# A minibinder against a DUF424 family protein

The starting design is an 81-residue minibinder, a short strand followed by four helices, set against a DUF424 family protein from a Thermoplasmata archaeon. Nothing here is measured in a laboratory: structures and outcomes alike are computed.

Target: MIYVKVHKRQGHICAAACDEELLGETLEEEPYCVTIKNEFFGGELVDDEDKATSALFQRSSSLNLFGERAVALAIEAGCIDPDNVVRIKGVPHAQMFAI

Starting design: SRRRHNYTPAELKEVMEKNAKELKKILGSEKNYEKVAKVLIEGPDAQAEALEELGEEDEEAEEFFEAMKKILERVAEELEQ

Structure prediction before any mutation:
């Protein structure tokens, strides 16, 4: 399961998604220090292969993604190049902008 | 825009810092450059803060997204020759 939260501003859809177990975690590994906050990521809990979420990612103006399952869904949706995924304490992270 | 920009924070940081003077001139705003740089480079905390602020002022939101678009287009020119 993954968390998915939609933020909409001025017609732009910004989707934040993370693997279920990552919500609330802090990942600290120089140069990164990031907290996967409930306020930004804590939306709807969906299946790792949810097609509605795949479609959401494809129409989003931005993506912010943490975890193997959330990142894999976005790669499958064609939004993320696997070569552009970074790892923070072993946790994959990717972002995309389509503005 | 249909173009997807899937750059790492390190790639974005390198190009934006190298071209900061040019980008500030293109935008006509150091403030908007700094806001976009935080969002693109510093991760979800900066993105959350920026989105929260934008939800309250429509004119600033338009400026922010336009600045982001211009920066990403310039980054794409540098990285994707």

The binder's strand pairs with the target's, backbone to backbone, through binder H5 and target F97. Binder helix 3 lays P44, Q47, A48 and L51 around target F40, while helix 4 runs from target Q10 to F97 and I99. Each mutant is compared with the parent, the best design up to that point.

## Helix 3 and its surroundings

With D45N, A48L and M68L, predicted binding comes out stronger than for the starting design. Binder N45 gives up a salt bridge to target K37 but still rests against it. L48 reaches target E39 as well as F40, and L68 covers target F97 and I99 as methionine did. The larger side chain at 48 plausibly buries more surface, though no change is isolated. All three are carried forward in the new parent.

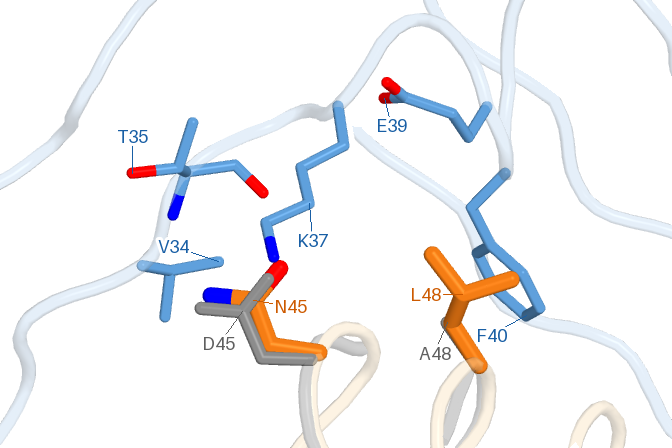
D45N and A48L near target K37, E39 and F40, with old side chains gray, new ones orange and target residues blue. In every panel, a dashed line is a polar contact in that particular model; some don't hold up in repeat predictions, and the text doesn't count them.

Grafting R4V, P44W and N45E onto the parent greatly loosens its predicted grip, and no reliable bound arrangement emerges. In the parent, R4 hydrogen-bonds to the backbone of target Q58 and G78, which a valine side chain cannot do. P44 nestles among target V34, F40, F41, N64 and F66, where tryptophan may be too large.

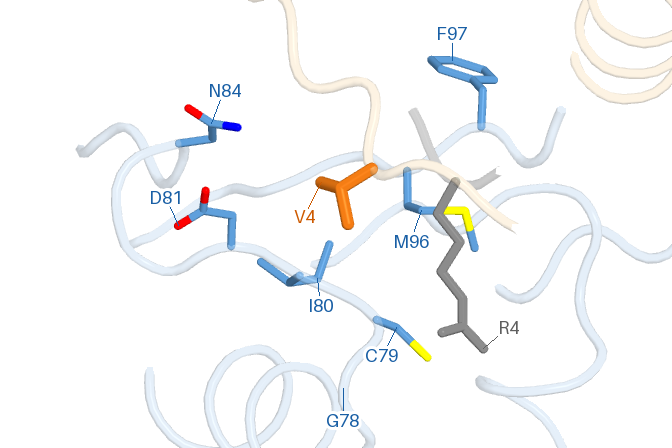
R4V beside target G78, C79 and M96.

The computed effect of R3G, L51M and L72K is strongly unfavorable, again leaving the binder's position uncertain. The parent's R3 only grazes the target, but glycine could make its strand floppier. L51 fits against target H7, R9 and C14, and L72 against F97, a nonpolar contact that lysine probably suits poorly.

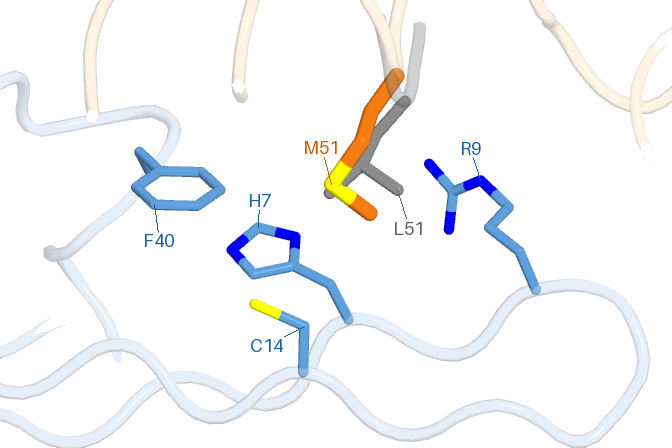
L51M among target H7, R9, C14 and F40.

For N45D with L54Y, predicted affinity is essentially flat. Binder D45 restores the salt bridge to target K37, and Y54 makes a backbone hydrogen bond to target R9, which leucine only brushed. Exposed salt bridges often add little, because water competes for both charges, and that may apply here. The parent is retained.

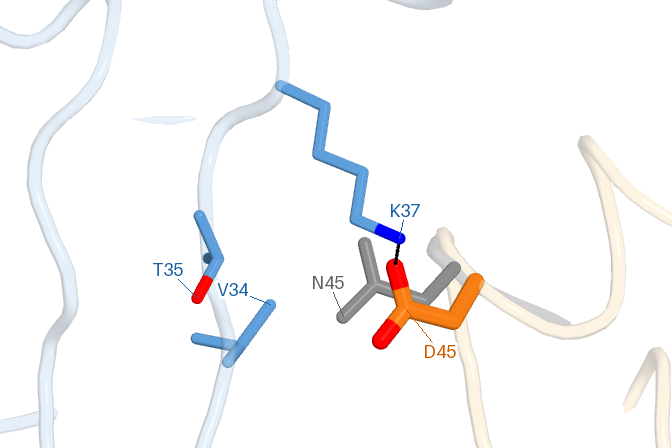
N45D beside target V34, T35 and K37.

## Helix 4 and the neighboring loops

Set against the parent, the mutant with L12T, E56N and F65Y is predicted to be weaker. Binder T12 loses a marginal contact with target Q95, and N56 lacks the backbone hydrogen bonds that E56 made to target Q10. Y65 keeps target H12 and I99 but no longer touches R9. Either the loosened loop or the added hydroxyl could be responsible.

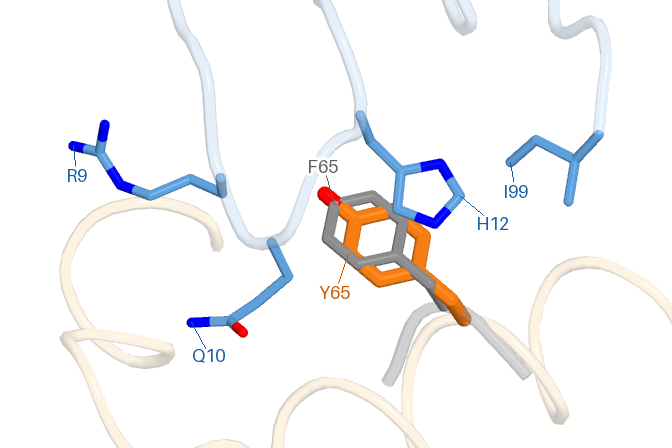
F65Y near target R9, H12 and I99.

The affinity expected from N6K and L51K trails far behind the parent's, with no dependable model of the complex. The parent's N6 is hydrogen-bonded to target D81, N84 and Q95, a network that a long lysine may not reproduce. Lysine at 51 would also bring a positive charge close to target R9.

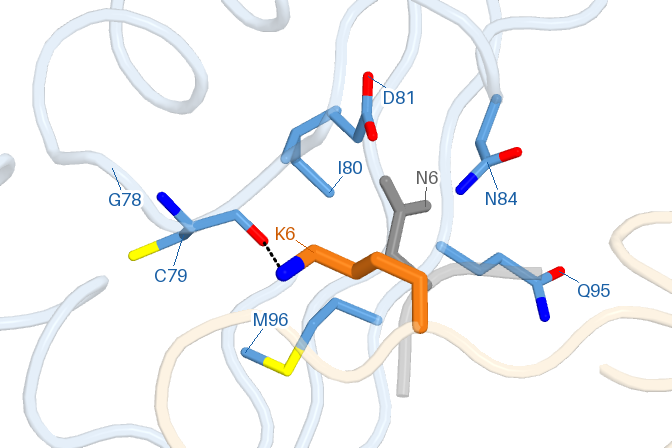
N6K near target I80, D81, N84 and Q95.

With E57H and F65E, modelled binding comes out much weaker. Binder position 57 had little contact with the target to lose. E65 still touches target H12 and I99, and even hydrogen-bonds to H12, but leaves R9. One new hydrogen bond probably cannot repay the exchange of an aromatic ring for a carboxylate that prefers water.

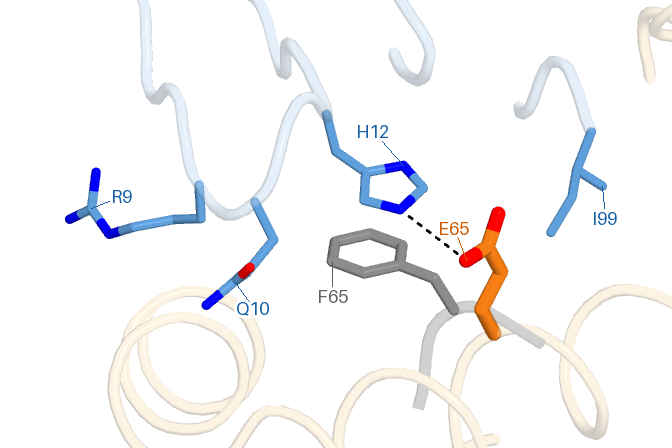
E57H's companion change, F65E, near target R9, H12 and I99.

Introducing L40V and A61R sharply loosens the predicted grip. Binder V40 keeps its contacts with target Q95 and F97, and R61 meets target Q10 as alanine did, so these contacts do not explain the loss. Elsewhere, binder L51 parts from target R9 and C14, and P44 from N64, suggesting that helix 3 has shifted.

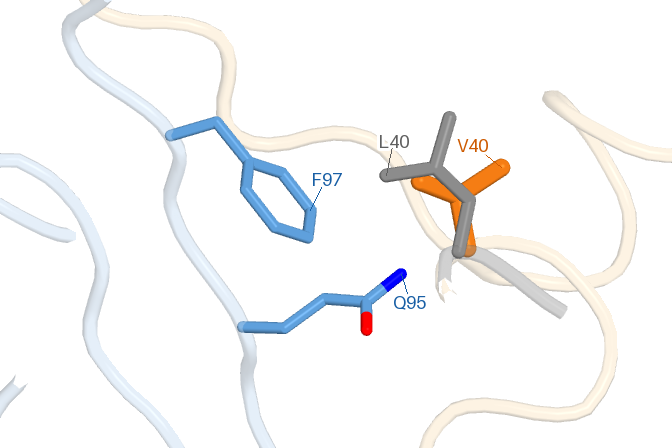
L40V beside target Q95 and F97.

N6D with F65L has an unfavorable effect on predicted binding. Binder D6 keeps hydrogen bonds to target D81 and N84 but loses the one to Q95, as might be expected when a donor amide becomes a carboxylate. L65 reaches only target H12, giving up R9 and I99. Both changes remove contacts, so the cost cannot be assigned to one.

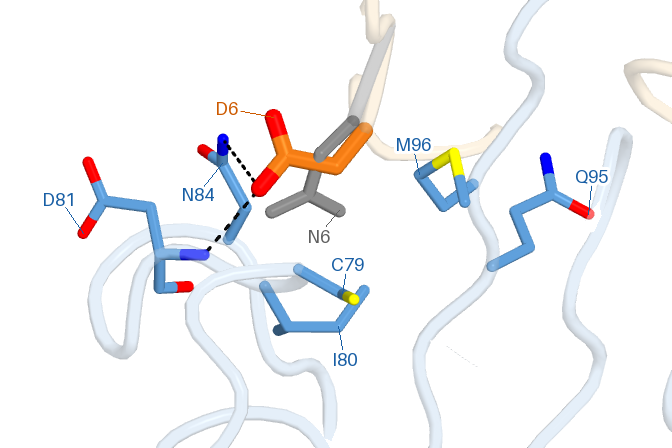
N6D near target I80, D81, N84 and Q95.

## The strand and the face it flanks

With H5Y and E60L, computed affinity goes up. Binder Y5 preserves the backbone pairing with target F97 and extends its packing to I99, while binder R3 gains a backbone pairing with I99. L60, like the glutamate before it, makes no lasting target contact. A better seated strand is a reasonable inference, although leucine might help indirectly by stabilizing its helix. Both changes enter the parent.

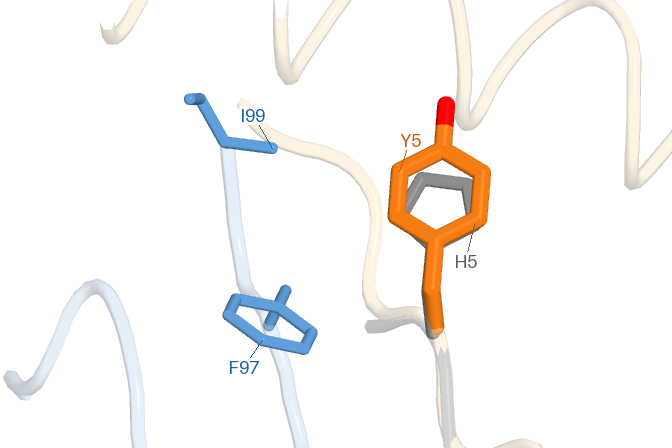
H5Y beside target F97 and I99.

Relative to this parent, R4Y, P44Y and L48R together are predicted to be far weaker, and the binder cannot be placed with confidence. The parent's R4 bonds to the backbone of target G78, P44 fills the hollow by target F40 and F41, and L48 covers E39 and F40. As with tryptophan, a large ring at 44 may not fit, but all three sites are disturbed at once.

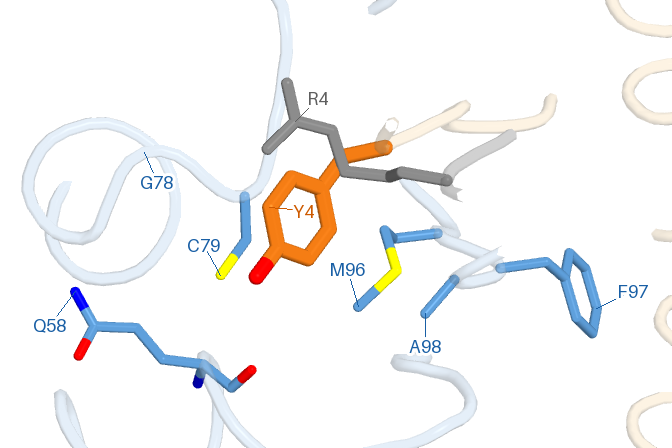
R4Y near target G78, C79 and M96.

The predicted affinity conferred by N6Q and K13R roughly equals the parent's. Binder Q6 loses the hydrogen bond to target Q95 but keeps those to D81 and N84 and adds packing against both and M96. Position 13 stays clear of the target. A neutral amide seems able to serve at 6 in either length. Neither change is kept.

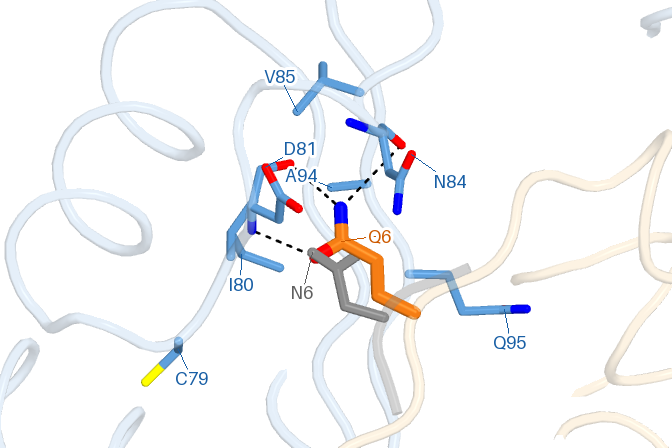
N6Q near target I80, D81, N84 and Q95.

With R2F and D58A, binding is computed to be much weaker. Binder F2 still lies against target A98 and I99 but cannot make arginine's hydrogen bonds to the backbone of R59, S60 and A98. Binder A58 scarcely reaches target Q10, against which aspartate rested. The mutant probably loosens two edges of the interface together.

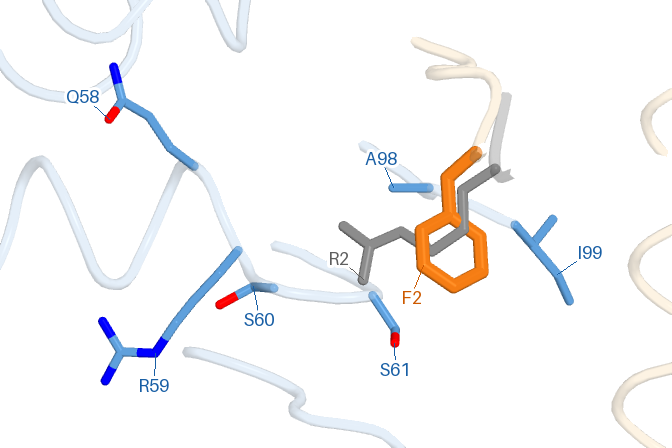
R2F near target R59, S60, A98 and I99.

## Around the target's R9 and H12

Adding E11Q and L54M to the parent improves its predicted grip. Binder Q11 only skims target N84, as glutamate did. M54 settles against target R9, where leucine had no consistent contact, and binder L51 regains target F40. Flexible methionine may suit the nonpolar stem of that arginine, though the removal of a charge at 11 could contribute. Both changes pass into the new parent.

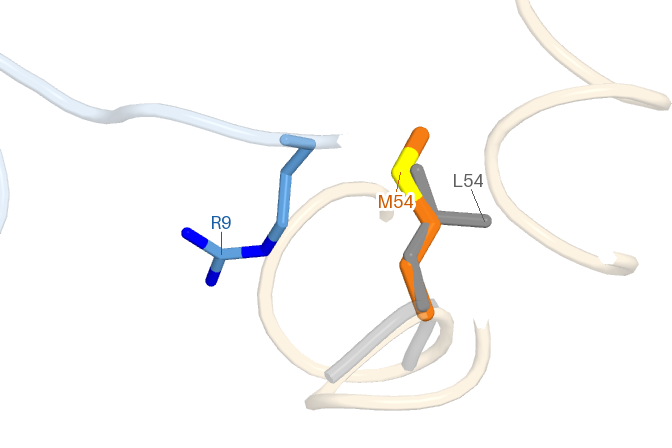
L54M beside target R9.

The modelled effect of L40R and L51M is strongly unfavorable. Binder R40 still touches target F97 and hydrogen-bonds to Q95, but brings a charge onto an aromatic surface. M51 keeps only target H7, losing R9 and F40. Methionine at 51 has now appeared in two much weaker mutants, which hints that leucine's branched shape matters, though neither tests it alone.

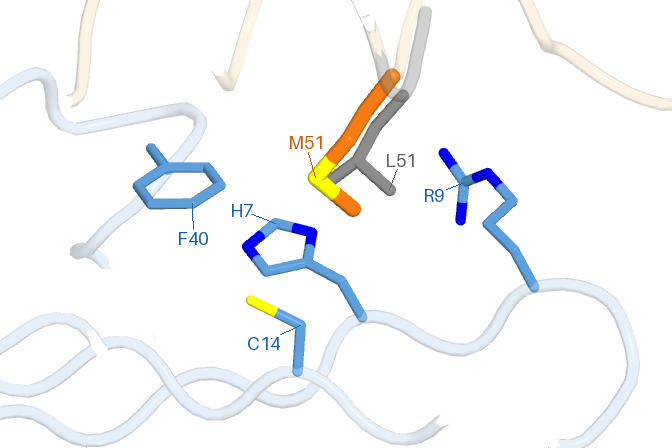
L51M among target H7, R9, C14 and F40.

For R4Y, D58N and L72E, predicted affinity is sharply down, and no trustworthy complex forms. The parent uses R4 against target G78, C79 and M96, D58 against Q10, and L72 against F97. The switch to asparagine is chemically mild, so losing the arginine and placing a charge by F97 are the likelier causes.

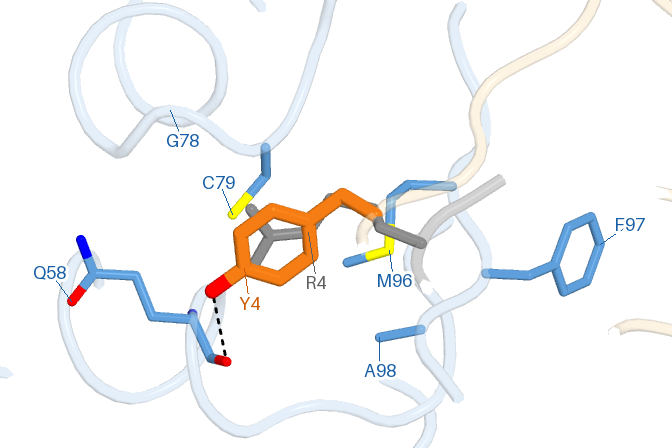
R4Y near target G78, C79 and M96.

Compared with the parent, P9F with F65Y is predicted to be weaker. Binder F9 adds target H93 and Q95 to proline's contact with Y32, while Y65 keeps target H12 but loses C14. Both mutants bearing Y65 fall short of their parents, so its hydroxyl may be awkward here, though removing proline could also disturb the start of helix 1.

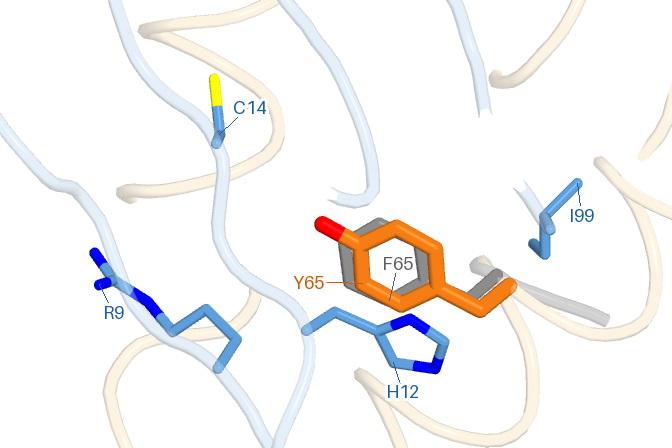
F65Y near target R9, H12, C14 and I99.

## The interface as a whole

The best design is the parent established by E11Q and L54M, which also carries H5Y, D45N, A48L, E60L and M68L. It is predicted to bind far better than the starting design, and its interface is modelled with confidence.

Final design: SRRRYNYTPAQLKEVMEKNAKELKKILGSEKNYEKVAKVLIEGPNAQLEALEEMGEEDELAEEFFEALKKILERVAEELEQ

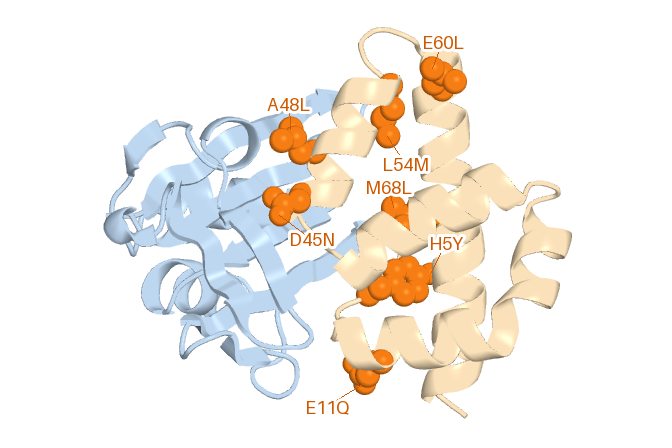
The final complex, with the target pale blue, the binder pale orange and side chains that differ from the start as orange spheres.

Because every mutant combines changes, the preferences at single positions remain inferences. Along the binder's strand, the predictions favor backbone pairing with target F97 and I99, tyrosine at 5, and arginines at 2 and 4 that reach the target's backbone. Position 6 appears to want a neutral amide, asparagine or glutamine.

On helix 3 they favor compact proline at 44, leucines at 48 and 51 around target F40, and methionine at 54 against target R9. A salt bridge to target K37 seems dispensable. Binder leucines 40, 68 and 72 cover target F97, phenylalanine at 65 meets H12 and C14, and D58 and a small A61 face Q10.

The predictions argue against large rings at binder position 44, charges at 40, 51, 65 or 72, and replacing R4, L51 or F65. Overall, they favor close-fitting nonpolar side chains over the target's F40 and F97, bordered by polar groups that hydrogen-bond to its backbone.